# Mutating a minibinder against an S26 family signal peptidase

The target is an S26 family signal peptidase, a type of membrane enzyme that cuts signal peptides from exported proteins. The binding site combines an exposed strand, short helical stretches and loops rich in aromatic residues. Every structure and outcome described here is computed, not measured.

Target sequence: MILIIIASITIYGGIWPPASVVESESMQHSSEWQFGVINTGDIVLLKKVNDPVKNIITYVVGREIDYRTYGEYGQVILYNAPDGEVIIHRAMFYLSWNNGTPVISGYHNQSWMKVTDNYVIIYNCSYNGRNLYVNLQNLRGQDGFITVGDHNLATSPFFIAKYDAYVAADQNIFGYPPVKPDKVVAVAYGQIPWLGLIKLNIMRIYGEWPYYNEVPRYAYDYLFATLFVIFVIPYISYYSYKKIKR

Starting binder, 68 residues: MVKLTEELMEELLNRFDNATDDDDENEKALKKKLKKLEKSLKYLKKNFKGDDDLEIDDDTLDFLKFFV

Structure prediction before any mutation:
């Protein structure tokens, strides 16, 4: 039964492994563990996307068609960053260039978005009502997705007073290039709660998980309760039944 | 909020350059957060000239001054 489920998920996703453990808080919407949002220690399922430019629903496209995943418009992607990190963040928009002029897929002068030659502002696009400022000046001539961690926007310490907007895009605060389609590993879907904390704590022993302070409140409590139900309750019930039976 | 002038960014980055390596082994989570902030400051300094009204929140600035 378990092997059939894994095979079905792998066939549907078209990718191996069909899941990834979430290592950081960058997609959280709360300090407490929250169902329906990506939390540190969750396992997300992965679906490979052919032709990512066409088939990924960005925040900009998603806001127009009222399409939401993980508590906000658009889809969350898994991508390979140039520094070797594998990142799970929201695709905000696809950026391309026509003779030095930025082209943003799905933009048609919506009232909640401003596009200039040098920057993009998306209004009211975080779970706490913040505006996003994306600087384009060092991205000129580079095609790709602009990506944001939902929590990184909501908690960004970097503010542009002139525009009442925060700097949080990976391409602005981490210096990554726009995410090219061939660097997109998958679109995230689903959620297996807190069980990834087992793998992460093993990784911590080897010094491979620096985000151990970013686990949301109650996630460990839920993990231990899950383990207790799975492993301890059946053992107690079996020995209690055996003693009663004589 | 504090205005994040080019002078303030240079001061903070100079503090990172002068920080000792012996604190790299104490807390991996703290070191990772500090490295991310240093990287963001470098990129912001490069891309955000003094005409953008760029600001940093007080708590993050205090954090940087305490640990760097």

In the starting model, the binder's second helix lies across target I173 and F174, while its short strand and flanking residues pair with the backbone of target P157, F159 and A161. Each mutant is built from and compared with the baseline, the best design so far. Mutations always refer to the binder.

## 1. L4S

L4S underperforms the starting design in silico. Leucine 4, in the binder's N-terminal loop, rests against target F158, whereas the small, polar serine finds no lasting partner. Binder M1 also loses target F159. New contacts form elsewhere but apparently do not make up for the lost hydrophobic cover.

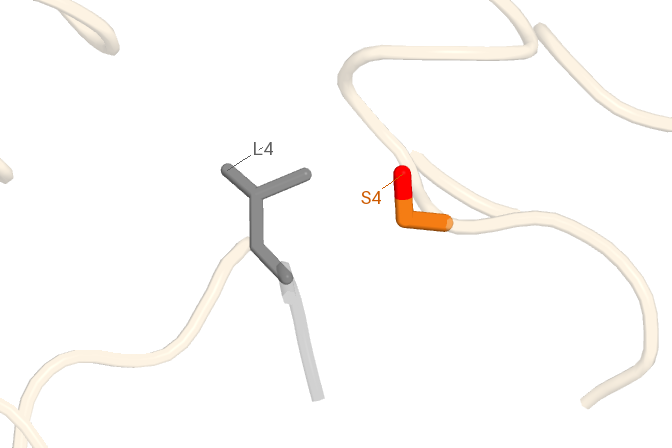
L4S with the old binder overlaid on the new pose, the old side chain gray and the new one orange; target residues, blue in close-ups, are too distant to appear. These views use one predicted model apiece and draw its polar contacts as dashes; only those that persist from model to model count as bonds in the text.

## 2. L54A

The L54A mutant is predicted to bind worse than the baseline. On the binder's strand, leucine packs against target I160, but alanine only grazes F159 and I160. A methyl group is probably too short to fill this nonpolar space.

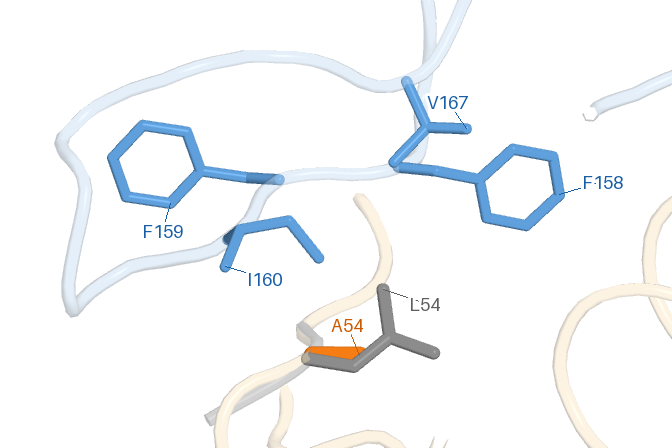
L54A with target F158, F159, I160 and V167.

## 3. L4M and S40N

Together, L4M and S40N score far below the baseline. Methionine fails to hold leucine's contact with target F158. In helix 2, asparagine 40 keeps serine's packing on target F158 and I173 and its hydrogen bond to the I173 backbone. The visible loss is at position 4, though neither mutation can be blamed alone.

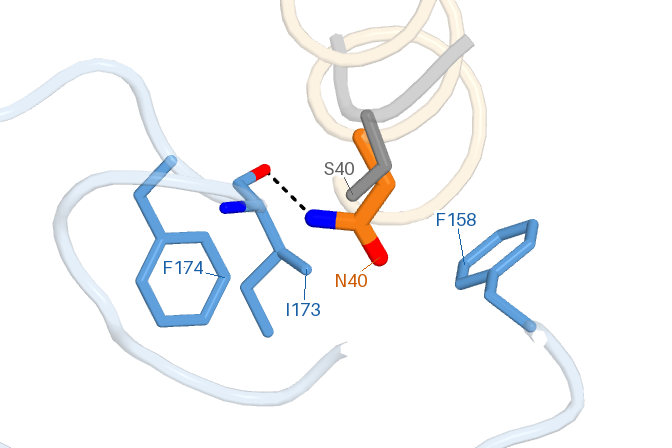
S40N with target F158, I173 and F174.

## 4. Y43N and N47M

Combining Y43N and N47M leaves predicted binding about unchanged. Tyrosine 43 in helix 2 hydrogen-bonds to the target's Q171 backbone and touches N172 and G175; asparagine bonds to the I173 backbone instead. Methionine 47 trades a hydrogen bond with target N138 for packing on N135 and N172. The exchanges may balance out, and neither mutation is kept.

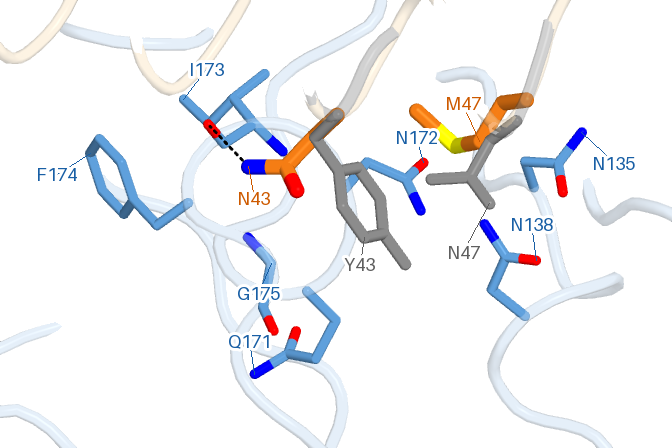
Y43N and N47M with target N135, N138 and Q171 through G175.

## 5. Y43L and N47H

The Y43L and N47H mutant underperforms in silico. Leucine lies against target I173, F174 and G175 but cannot hydrogen-bond through its side chain. Histidine touches target N138 without asparagine's hydrogen bond. Binder K39 also swaps its salt bridge with target D83 for a bond to the F174 backbone. These polar losses may together explain the decline.

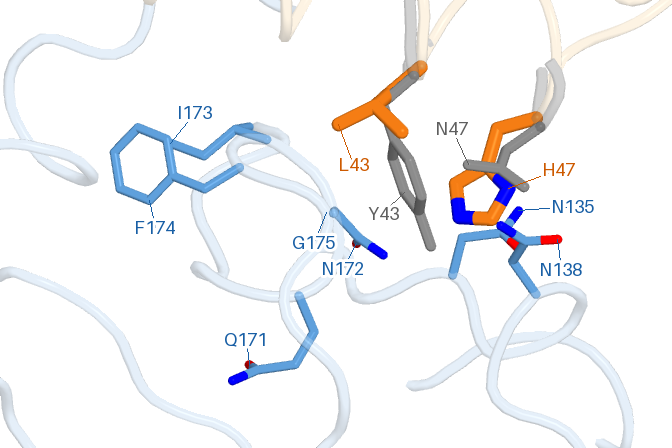
Y43L and N47H with target N138 and Q171 through G175.

## 6. S40N and Y43A

S40N with Y43A outperforms the baseline in silico and replaces it. Asparagine 40 retains target F158 and the bond to the I173 backbone. Alanine 43 gives up tyrosine's contacts and sits against target I173 and F174. Binder K39 gains a hydrogen bond to target Y176, K46 reaches N138, and the backbone of binder N47 bonds to N135 as its side chain leaves N138.

Removing the bulky ring may let the helix settle differently. Since S40N also appears in the much poorer mutant 3, its effect may depend on context, and the credit belongs to the pair.

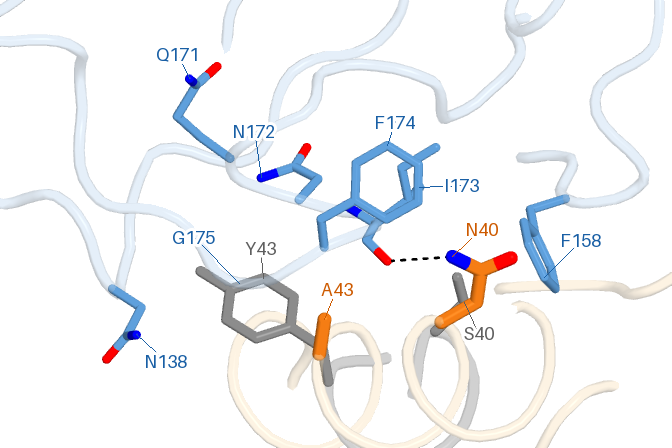
Y43A and S40N with target N138, F158 and Q171 through G175.

## 7. E55Y

E55Y is predicted to bind better and becomes the baseline. Like glutamate, tyrosine pairs with the backbone of target F159 and packs against that residue, but it also reaches A161. An aromatic ring plausibly suits this nonpolar surface better than a carboxylate does. Backbone hydrogen bonds from binder D53 to target A161 and from binder A29 to target Y212 accompany the change.

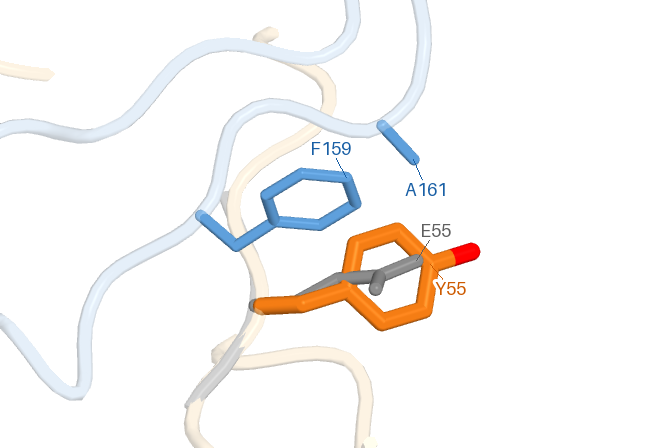
E55Y with target F159 and A161.

## 8. K28P, A29P and K36I

The triple mutant K28P, A29P and K36I scores above the baseline, so all three mutations carry forward. At the start of helix 2, proline 29 packs on target Y212 and N213, where alanine packed on Y212 and made a backbone hydrogen bond. Position 28 remains marginal, and isoleucine 36 only brushes target F174, against which lysine packed.

The contacts do not clearly explain the gain. Proline often suits a helix's first turn and stacks well on aromatic rings, but no mutation is isolated here.

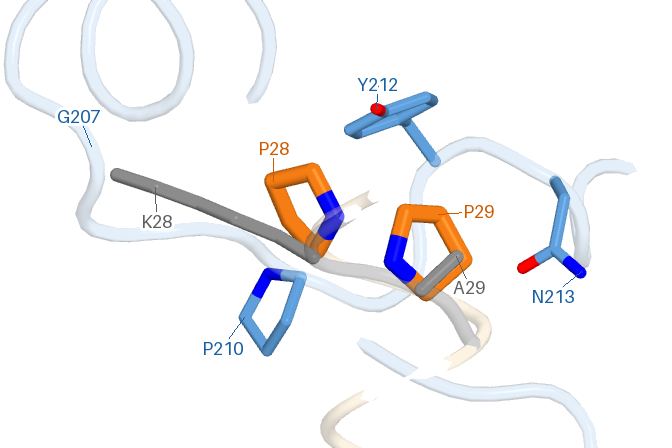
A29P and K28P with target G207, P210, Y212 and N213.

## 9. K39I and N47A

K39I with N47A scores level with the baseline and is not kept. Isoleucine retains target F174 but loses lysine's salt bridge to D83 and hydrogen bond to Y176. Alanine 47 preserves the bond to target N135, which needs only the binder's backbone.

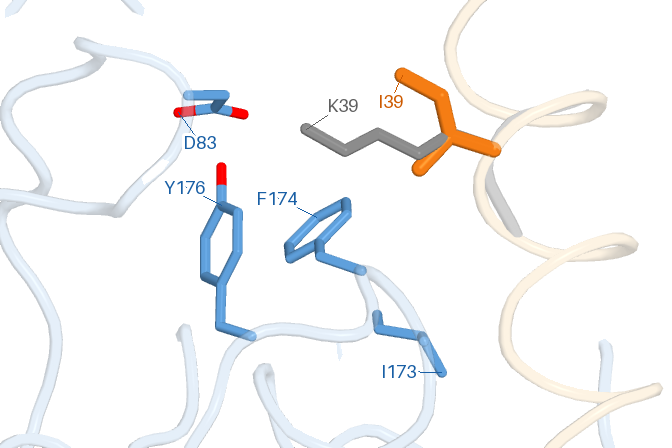
K39I with target D83, I173, F174 and Y176.

## 10. D22H, E38K and N47A

D22H, E38K and N47A together make no clear difference in silico. Positions 22 and 38, in helices 1 and 2, have no persistent target contact before or after, which may be why their charges matter little. Alanine 47 again keeps the backbone bond to target N135.

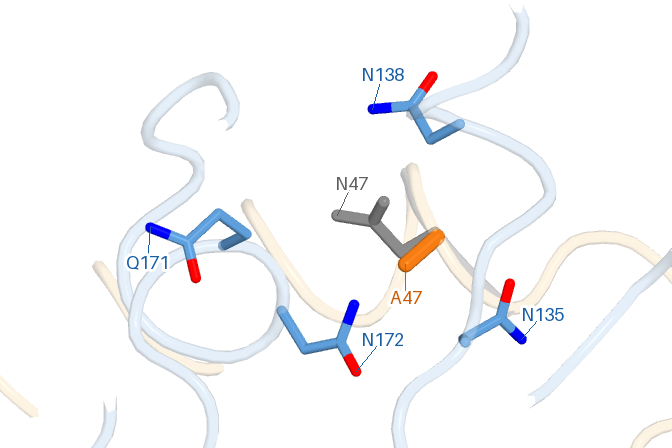
N47A with target N135, N138, Q171 and N172.

## 11. L37I

L37I is predicted to bind about as well as the baseline. Leucine 37 in helix 2 only skims target F158, and isoleucine makes no regular contact, so there seems little to lose.

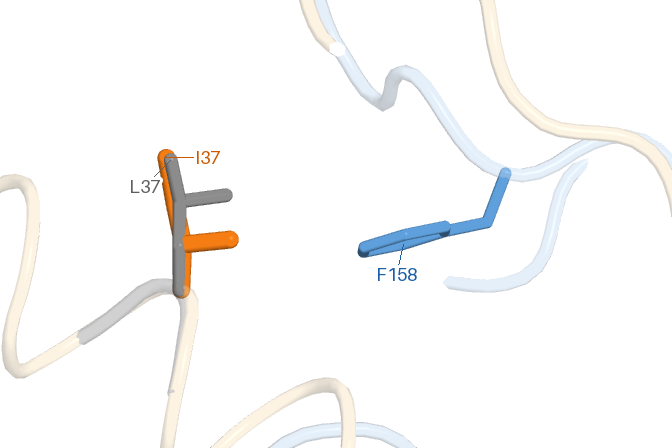
L37I with target F158.

## 12. V2K, N47A and D57S

The mutant carrying V2K, N47A and D57S matches the baseline in silico. Neither valine nor lysine at position 2 engages the target. Alanine 47 keeps its backbone bond to target N135, and serine 57, just past the binder's strand, keeps aspartate's packing and backbone bond with target P157.

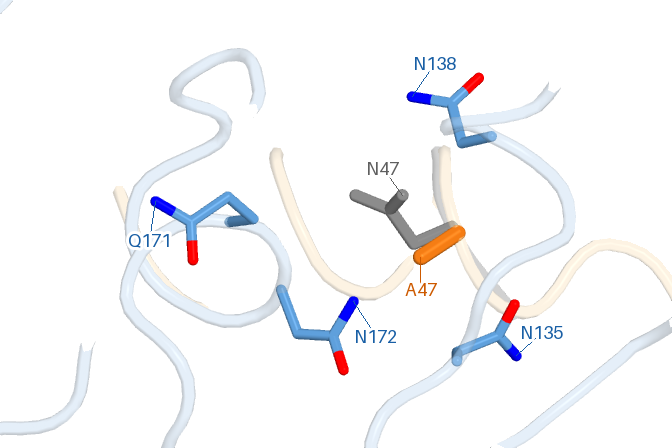
N47A with target N135, N138, Q171 and N172.

## 13. V2K, K39I and D57S

With V2K, K39I and D57S, predicted binding again holds steady. Position 2 stays out of contact and serine 57 holds target P157. Isoleucine 39 keeps target F174 while losing D83 and Y176. Binder N40 gains packing on target I173, with no evident net benefit.

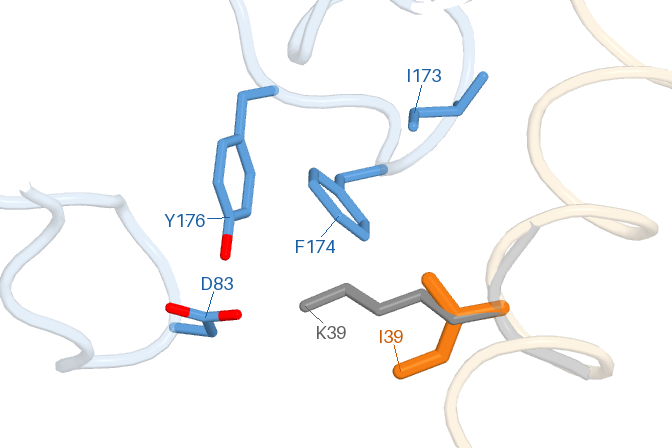
K39I with target D83, I173, F174 and Y176.

## 14. D57S

Alone, D57S scores about the same as the baseline. Both residues pack on target P157 and hydrogen-bond with it backbone to backbone, suggesting that aspartate's charge is dispensable.

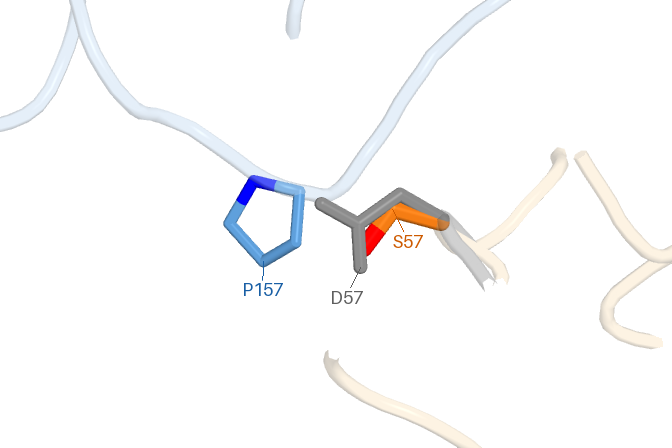
D57S with target P157.

## 15. L4F, E27M and L44A

L4F, E27M and L44A together underperform in silico. Phenylalanine 4 maintains the contact with target F158, and loop position 27 loses only a glancing touch on Y212. In helix 2, alanine 44 loses leucine's packing on target F158 and hardly reaches N172. That loss is a plausible cause, although the mutations are not separated.

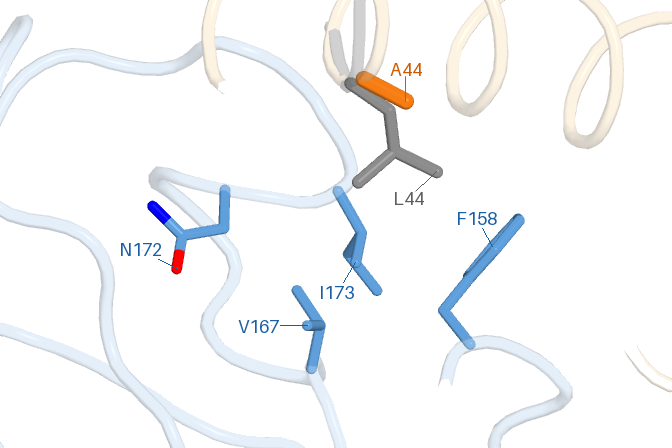
L44A with target F158, V167, N172 and I173.

## 16. K39I

K39I by itself neither raises nor lowers predicted binding appreciably. Packing on target F174 survives, while the links to D83 and Y176 disappear. Exposed polar interactions compete with water, which may explain why lysine's bonds add so little. The baseline retains K39.

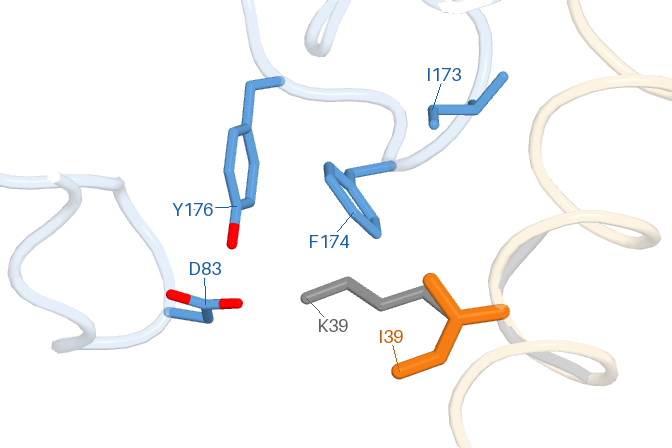
K39I with target D83, I173, F174 and Y176.

## 17. E27R, P29Q and N40Y

The E27R, P29Q and N40Y mutant is predicted to bind far worse. Arginine 27 loses glutamate's faint contact with target Y212, while glutamine 29 keeps Y212 and N213 and adds hydrogen bonds to them. Tyrosine 40 packs on target F158, I173 and F174 but lacks asparagine's bond to the I173 backbone. That missing bond, tyrosine's bulk or the loss of proline's rigidity could each contribute.

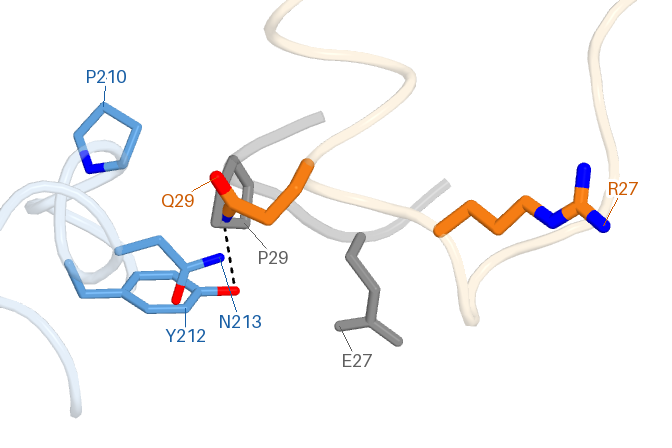
P29Q and E27R with target P210, Y212 and N213.

## The resulting design

Mutant 8 is the best overall, carrying K28P, A29P, K36I, S40N, Y43A and E55Y. It scores far above the starting design, and its interface is predicted with confidence.

Final sequence: MVKLTEELMEELLNRFDNATDDDDENEPPLKKKLKILEKNLKALKKNFKGDDDLYIDDDTLDFLKFFV

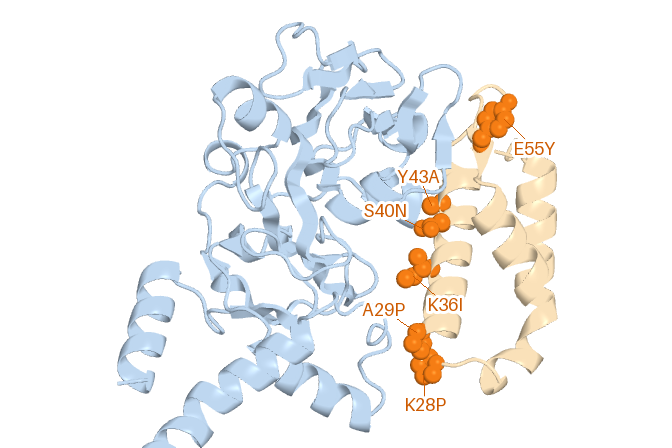
The final complex, with the target pale blue, the binder pale orange and side chains that differ from the start as orange spheres.

## What this target wants from a binder

The predictions favor hydrophobic cover around target F158, F159 and I160, supplied by binder L4, L44, L54 and I56. Binder F48, never varied, extends this cover to target Y133 and V167. Backbone pairing at binder positions 53, 55 and 57 aligns the strand, and tyrosine is preferred over glutamate at 55.

Along helix 2, the models favor a compact polar residue at 40 that bonds to the target's I173 backbone, with asparagine there paired with alanine at 43. Proline 29 beside target Y212 is favored as part of a set with P28 and I36. Binder positions 2, 22, 37, 38, 39, 47 and 57 tolerate the substitutions tried on this design, and the salt bridge to target D83 appears optional.

The predictions argue against shrinking binder L4 or L54 and, less directly, against shrinking L44 or placing a bulky aromatic at 40.